# Mutating a minibinder against a Rhodococcus siderophore-interacting protein

The target is a siderophore-interacting protein from Rhodococcus, possibly a single domain of it.

Target sequence: MFGDDVRSAATAARSGDRAGVERLTTLLWPYVVRYCRARLGNGREASRRVGEVAQEALLVVARDVSSLASHEFPVREVYRRIAGTVNRARADAEFGIVDAPREVSLLLQRLHPVAREIMLLRVIDGLSVHDTAGVVGVPVGRVLVVQHEALRDLRGATV

Starting binder sequence: SDDDEDDEYKKQMQTFATTLAKSNVSKEKKEKIFRKFFKKYFKDEDDEDIDLAVFIVLKVFFGL

A model of the two together, with the target as the first chain:
Amino acid sequence: MFGDDVRSAATAARSGDRAGVERLTTLLWPYVVRYCRARLGNGREASRRVGEVAQEALLVVARDVSSLASHEFPVREVYRRIAGTVNRARADAEFGIVDAPREVSLLLQRLHPVAREIMLLRVIDGLSVHDTAGVVGVPVGRVLVVQHEALRDLRGATV
Amino acid sequence: SDDDEDDEYKKQMQTFATTLAKSNVSKEKKEKIFRKFFKKYFKDEDDEDIDLAVFIVLKVFFGL
């Protein structure tokens, strides 16, 4: 399971094992890139910077693997660190794009940024409602309301 | 408890995505499996909203 793999790789990295650090970064990279694309604007500068911000986010996650290895919710903590990095890197209000098949990407692009983030985390990345709430920084009830409204809004758009 | 339900959601989501990707299971059977999954965990969503979640997952994980 992804969360167990994260804990295992972080534990190995904590002991100073270079293979553990490489495994952690390889495991996380596609998730980090996808999150960064979804959060960063679609402007020319933001699109060019996804790789740079994703690399920075990964370094931030890896900086304290000990706390990650022992964390009760390691996937939540990974995304919290990525989200913090993205928040510091954002310089504009441009909307990001979820990196997914065109039909899904276009569908999700219709949503408010927070709703797009919640749909990415809940449906695509498979985070629980509590993990999603922790990453986004809102109460669980708010995640459920936003998810419900997002699905309702997108249903209307697929007619 | 909420923690147990959260753990089960994460486990089942990952298991279905990985197991079905390696199988020859039809699109229709994948749809049924994920429909049951989302109906269990998205209890307040109606059938059309559940079908939308299923559509997203099938496209993202299987290209269907």

All structures and binding effects described here are predicted by computation, not measured in a laboratory.

## 1. V60I

V60I is predicted to bind worse than its parent, the starting design. Val60, in the binder's third helix, rests against the target's Val104 and Ile124. Isoleucine keeps the branched, hydrophobic character and adds just one carbon, yet the model cannot place the mutant reliably. There may be little spare room at this spot.

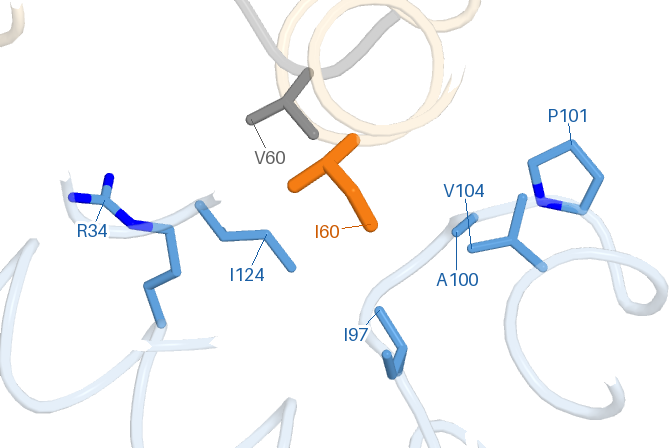
V60I near target Val104 and Ile124, with the old side chain in gray, the new one in orange and target residues in blue. Each close-up shows one of several predicted models, with close polar atoms joined by dashes; the description keeps to bonds found in a majority of the models.

## 2. Y9F

Y9F is expected to reduce affinity. Tyr9, in the binder's first helix, lies against target Arg122 and the loop from Gly126 to Ser128, and hydrogen-bonds to the Arg122 backbone. Phenylalanine retains the ring but lacks the hydroxyl, and the mutant's binding mode is uncertain. That hydroxyl probably helps fix the helix in place.

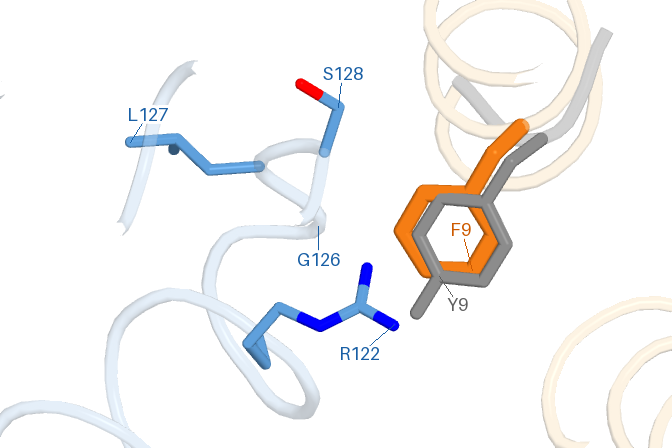
Y9F with target Arg122, Gly126, Leu127 and Ser128.

## 3. K59Y

With K59Y, the binder is far less likely to bind, by the model. Lys59, in the third helix, forms a salt bridge with target Glu103 and leans on target Val104. Tyrosine is uncharged, and no dependable complex emerges. This parent may rely on the charge pair, so the starting design stays in place.

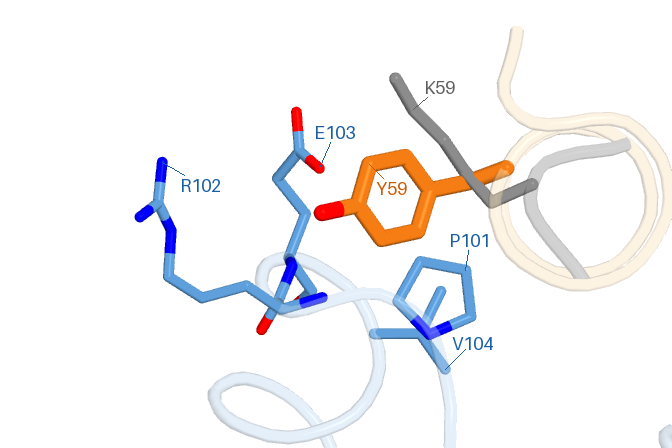
K59Y laid onto the parent's pose, beside target Glu103 and Val104.

## 4. F16I/I56L/F61N

The modelled interface improves with F16I/I56L/F61N, and this mutant becomes the parent. Binder position 16 makes no consistent target contact before or after. In the third helix, Ile56 lay against target Val123 and Ile124, whereas Leu56 meets target Val104. Phe61 only grazed the Val123 and Ile124 pair, but Asn61 hydrogen-bonds to target Arg34 and the Ile124 backbone.

An amide plausibly suits this polar edge better than a poorly engaged ring. Still, the mutations arrive together, so none can claim the gain alone.

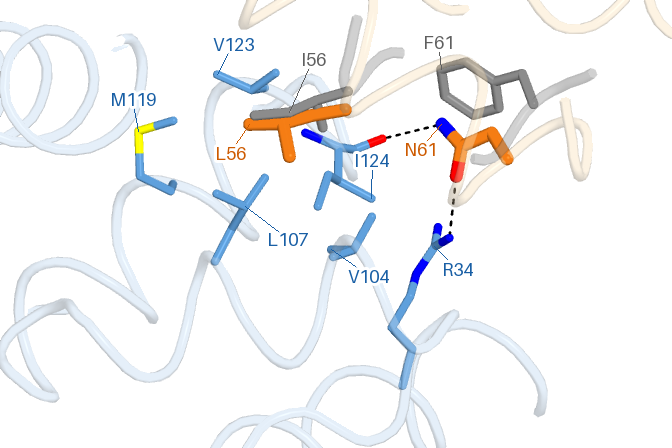
I56L and F61N with target Arg34, Val104, Val123 and Ile124.

## 5. K59Y

On the new parent, K59Y is expected to hurt. Tyr59 keeps the lysine's contact with target Val104 but gives up the salt bridge to target Glu103. Nearby, binder Phe55 loses touch with Glu103, and binder Val60 with Val104. Here the ring seems to offer nothing in exchange for the charge.

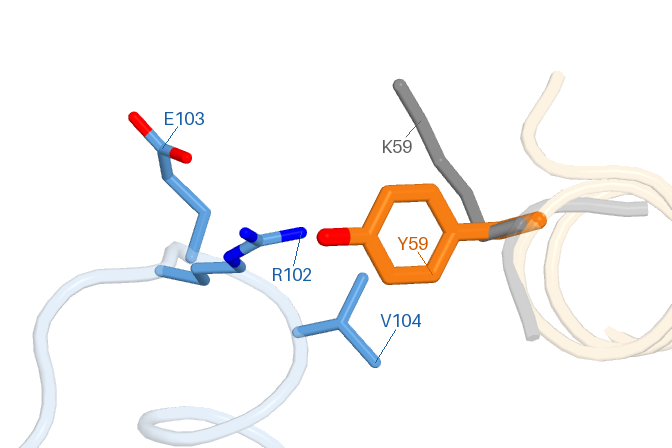
K59Y near target Arg102, Glu103 and Val104.

## 6. Q14N

Q14N leaves predicted binding about the same and is not kept. Gln14, in the first helix, touches Met1 and Phe2 at the start of the target chain, while the shorter asparagine reaches only Met1. Binder Tyr9 and Lys10 gain contacts, so the Phe2 contact is either minor or compensated.

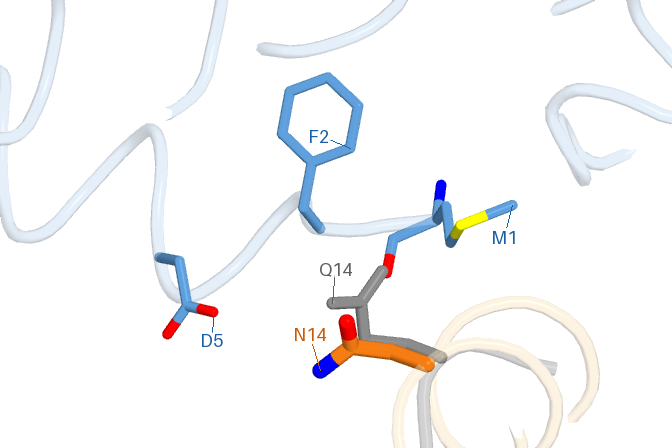
Q14N with target Met1 and Phe2.

## 7. L52I

L52I is expected to enhance affinity and is carried forward. In the third helix, both leucine and isoleucine sit against target Leu151, Leu154 and Arg155, so the contacts do not explain the gain. Isoleucine branches closer to the backbone, which may give a snugger fit to this largely hydrophobic surface.

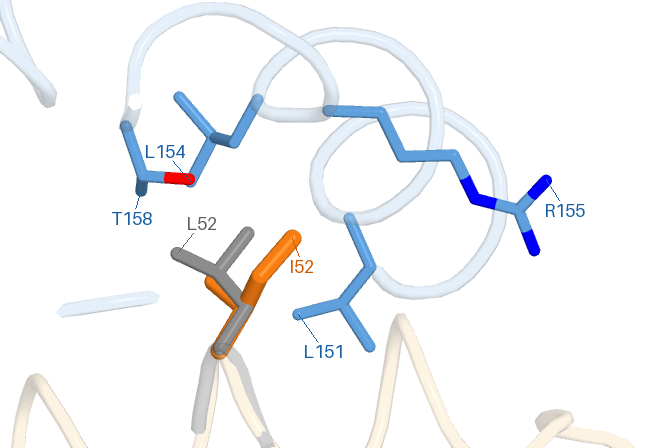
L52I against target Leu151, Leu154 and Arg155.

## 8. A17L

The A17L mutant is predicted to bind better and takes over as parent. Ala17, in the first helix, has no lasting contact with the target, while leucine just reaches target Ile124. Binder Gln14 also gains a hydrogen bond to the backbone of target Asp125, although binder Asp6 loses one to target Ser128. Leucine's own contact is so light that the benefit may come partly from reseating the helix.

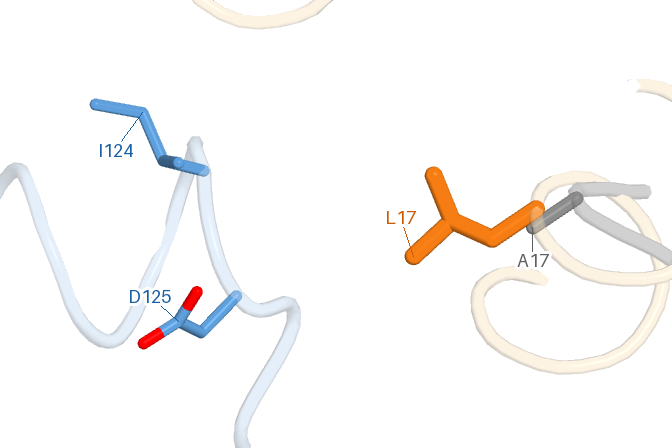
A17L near target Ile124 and Asp125.

## 9. D49E

D49E is expected neither to help nor to hurt, and the parent is retained. Asp49, in the third helix, touches target Leu151 and forms salt bridges with target Arg152 and Arg155. The longer glutamate lets go of Arg152 but keeps the other partners. Side-chain length appears negotiable while the negative charge remains.

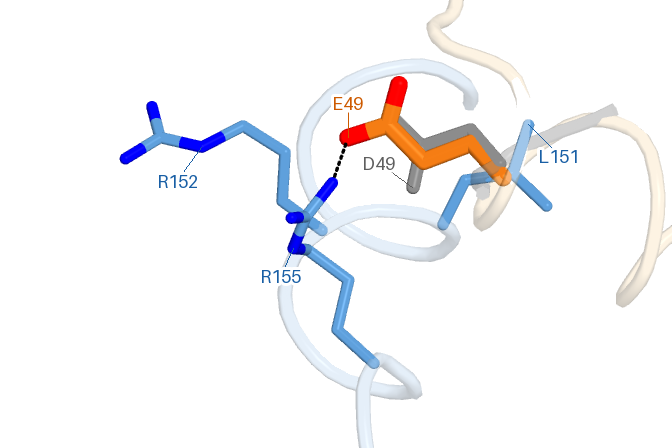
D49E with target Leu151, Arg152 and Arg155.

## 10. F38Q

The modelled interface deteriorates sharply with F38Q. Phe38, in the binder's second helix, only brushes target Val123, and glutamine makes no regular target contact. Farther away, binder Asp6 loses its backbone hydrogen bonds with target Val129 and His130. So large a penalty for so marginal a contact suggests that the ring supports the binder's own fold.

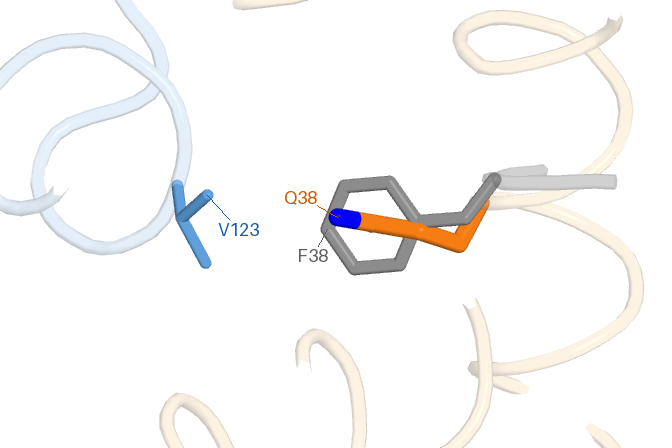
F38Q near target Val123.

## 11. K10R/L17W/F55G

K10R/L17W/F55G is less likely to bind, by the model. Binder Lys10 touches target Ser128 and pairs with target Asp131, whereas arginine makes only glancing contacts. Trp17 skims target Tyr31 in place of Ile124. In the third helix, glycine removes the ring that Phe55 laid against target Glu103 and Leu107, and it may also loosen the helix. Any of these changes could contribute to the loss.

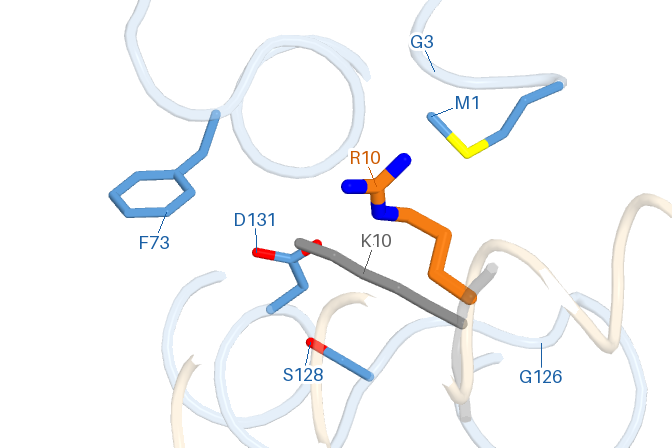
K10R with target Met1, Gly126, Ser128 and Asp131.

## 12. E45N/D46E/L56Y

E45N/D46E/L56Y is predicted to bind worse. In the binder loop before the third helix, Asn45 still touches target His148 but lacks glutamate's hydrogen bond to it and contact with target Leu151. Glu46 keeps the salt bridge to target Arg155 but not the one to Arg152.

Tyr56 leaves leucine's target partners, Val104, Val123 and Ile124, for Leu107, Leu108, Met119 and Leu154. The ring finds hydrophobic neighbours, so the cost may lie in its bulk, in the weakened loop contacts, or in both.

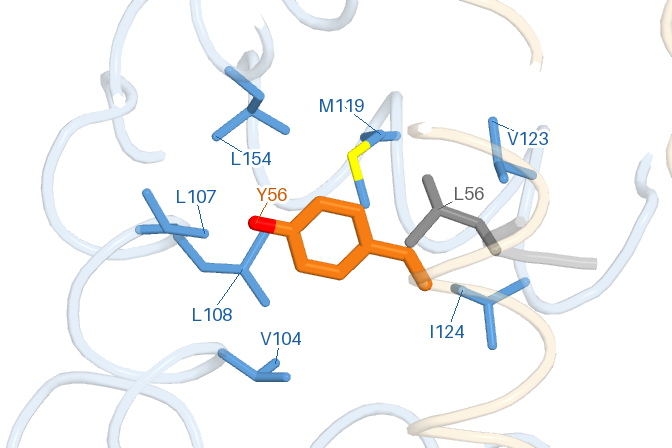
L56Y among target Val104, Leu107, Leu108, Met119, Val123, Ile124 and Leu154.

## 13. D3V/F38N/A53K

D3V/F38N/A53K is expected to reduce affinity severely. In the parent, binder Asp3 hydrogen-bonds to target His130, Phe38 grazes target Val123, and Ala53 in the third helix lightly meets target Val123 and Leu151. The mutant has no trustworthy docked position. Another polar replacement of Phe38 is a likely suspect, given F38Q, but losing the hydrogen bond or putting lysine beside hydrophobic residues could also matter.

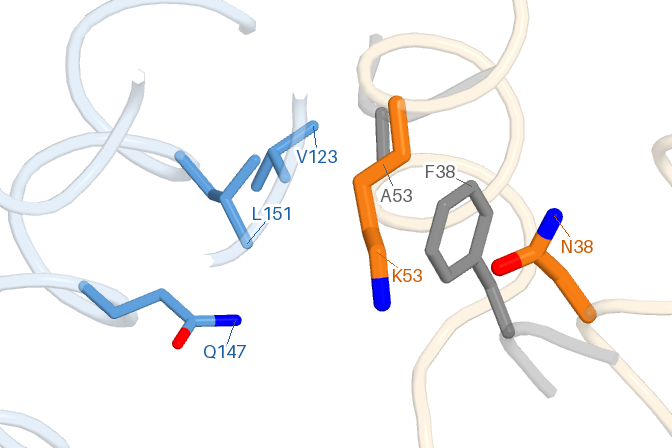
A53K and F38N near target Val123, Gln147 and Leu151.

## 14. K59Y

K59Y is expected to help on the current parent, and it is kept. The salt bridge to target Glu103 gives way to a hydrogen bond with the same residue. Tyr59 lies against target Asn42, Glu103 and Val104, and its backbone hydrogen-bonds to Asn42. The first helix changes partners too: binder Lys10 leaves target Asp131 for Phe2 and Tyr31, and binder Gln14 hydrogen-bonds to target Arg34.

Since this mutation was last tried, the parent has acquired only L52I and A17L. One or both apparently permit an arrangement in which the ring is useful. A mutation's effect depends on the sequence around it.

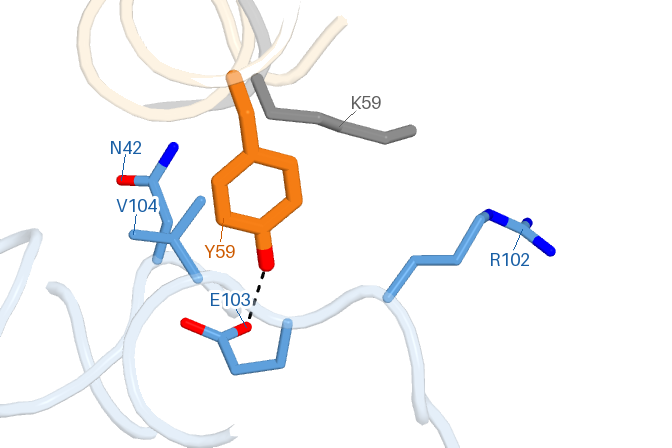
K59Y with the old binder laid onto the new pose, near target Asn42, Glu103 and Val104.

## 15. D49K

D49K makes binding much less likely, by the model. In this parent, binder Asp49 touches target Leu151 and pairs with target Arg155. Lysine reverses the charge, and the model no longer settles on a credible complex. Repulsion from target Arg152 and Arg155 is a reasonable explanation.

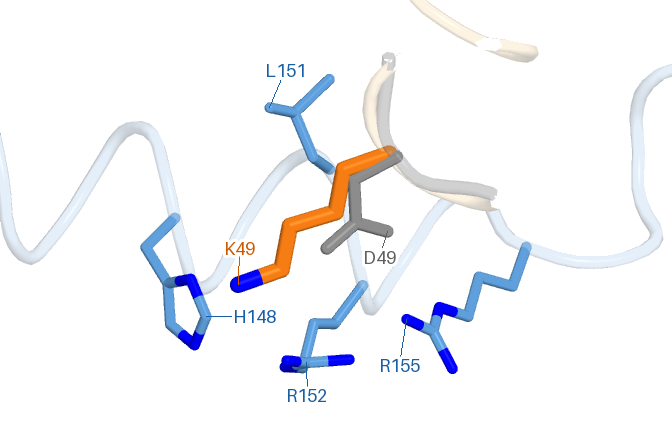
D49K laid onto the parent's pose, with target Leu151, Arg152 and Arg155.

## 16. D49V

D49V is predicted to bind far worse. Valine preserves the contact with target Leu151 but cannot form the Arg155 salt bridge, and the binder's first helix loses its recent links to target Phe2, Tyr31 and Arg34. With glutamate tolerated and both lysine and valine costly, position 49 seems to need a negative charge, not merely the absence of a positive one.

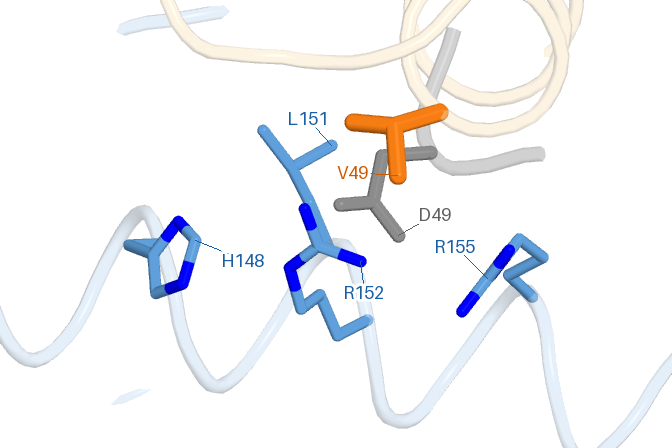
D49V with target Leu151, Arg152 and Arg155.

## 17. K10F

K10F is expected to hurt considerably. Binder Lys10 lies along target Phe2 and Tyr31 and hydrogen-bonds to the latter. Phenylalanine touches both and adds target Leu127, but cannot make that bond. In the third helix, Phe55, Leu56 and Tyr59 each lose a target contact. The lysine's flexibility and polar tip may matter more than extra hydrophobic surface.

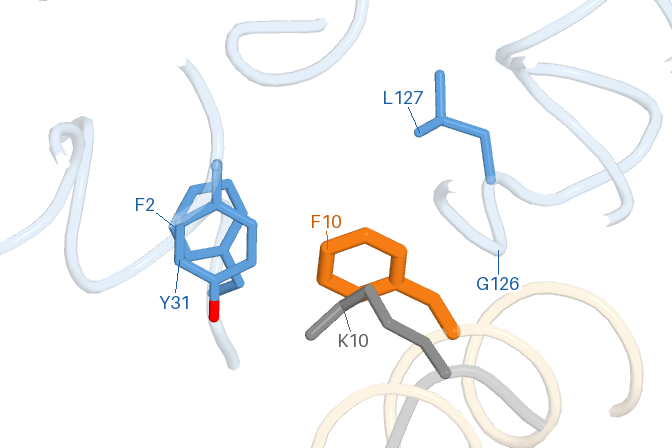
K10F with target Phe2, Tyr31 and Leu127.

## 18. L56D

With L56D, the modelled interface deteriorates badly. Binder Leu56 nestles against target Val104 and Val123, and with aspartate there the complex cannot be predicted with confidence. Burying a carboxylate in this hydrophobic patch would strip away its water without supplying a charged partner, which probably explains the result.

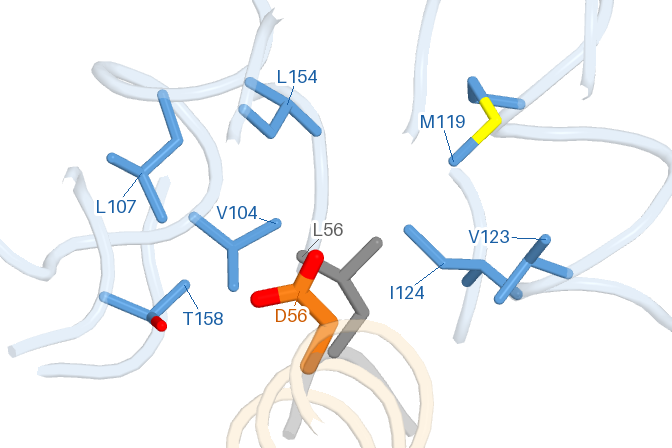
L56D laid onto the parent's pose, among target Val104, Leu107, Met119, Val123 and Ile124.

## The best design and what the target favors

The best design is mutant 14, which carries F16I/A17L/L52I/I56L/K59Y/F61N. It is predicted to bind far better than the starting design, and its interface is modelled with confidence.

Final binder sequence: SDDDEDDEYKKQMQTILTTLAKSNVSKEKKEKIFRKFFKKYFKDEDDEDIDIAVFLVLYVNFGL

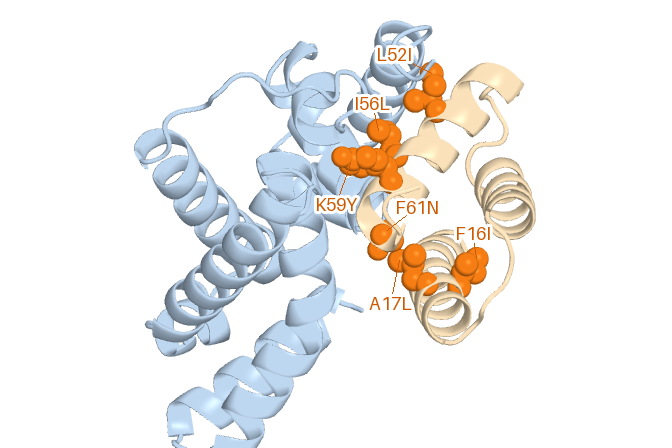
The whole final complex, with the target in pale blue, the binder in pale orange and side chains that differ from the start as orange spheres.

The predictions favor a hydrophobic face on the binder's third helix. Ile52 covers target Leu151 and Leu154, Phe55 meets target Leu107, and Leu56, Val57 and Val60 cover the patch formed by target Val104, Val123 and Ile124. Medium-sized aliphatic side chains suit positions 52 and 56, while valine fares better than isoleucine at 60.

Beside this face, the model favors acids. Binder Asp46, Glu48 and Asp49 all pair with target Arg155, and Glu45 hydrogen-bonds to target His148. The evidence is clearest at position 49, where aspartate or glutamate serves.

At the edges, the predictions favor side chains that both pack and hydrogen-bond: Tyr9 at the backbone of target Arg122, Lys10 at target Tyr31, and Tyr59 at target Glu103. Tyr59 is favored only in the background containing Leu17 and Ile52. Binder Gln14, Leu17 and Asn61 gather around target Arg34, though Asn61 is never tested alone.

The changes to avoid, by the model, are aspartate at binder position 56, loss of the acid at 49, phenylalanine at 9 or 10, and polar replacements for Phe38, which seems to matter despite making little contact with the target.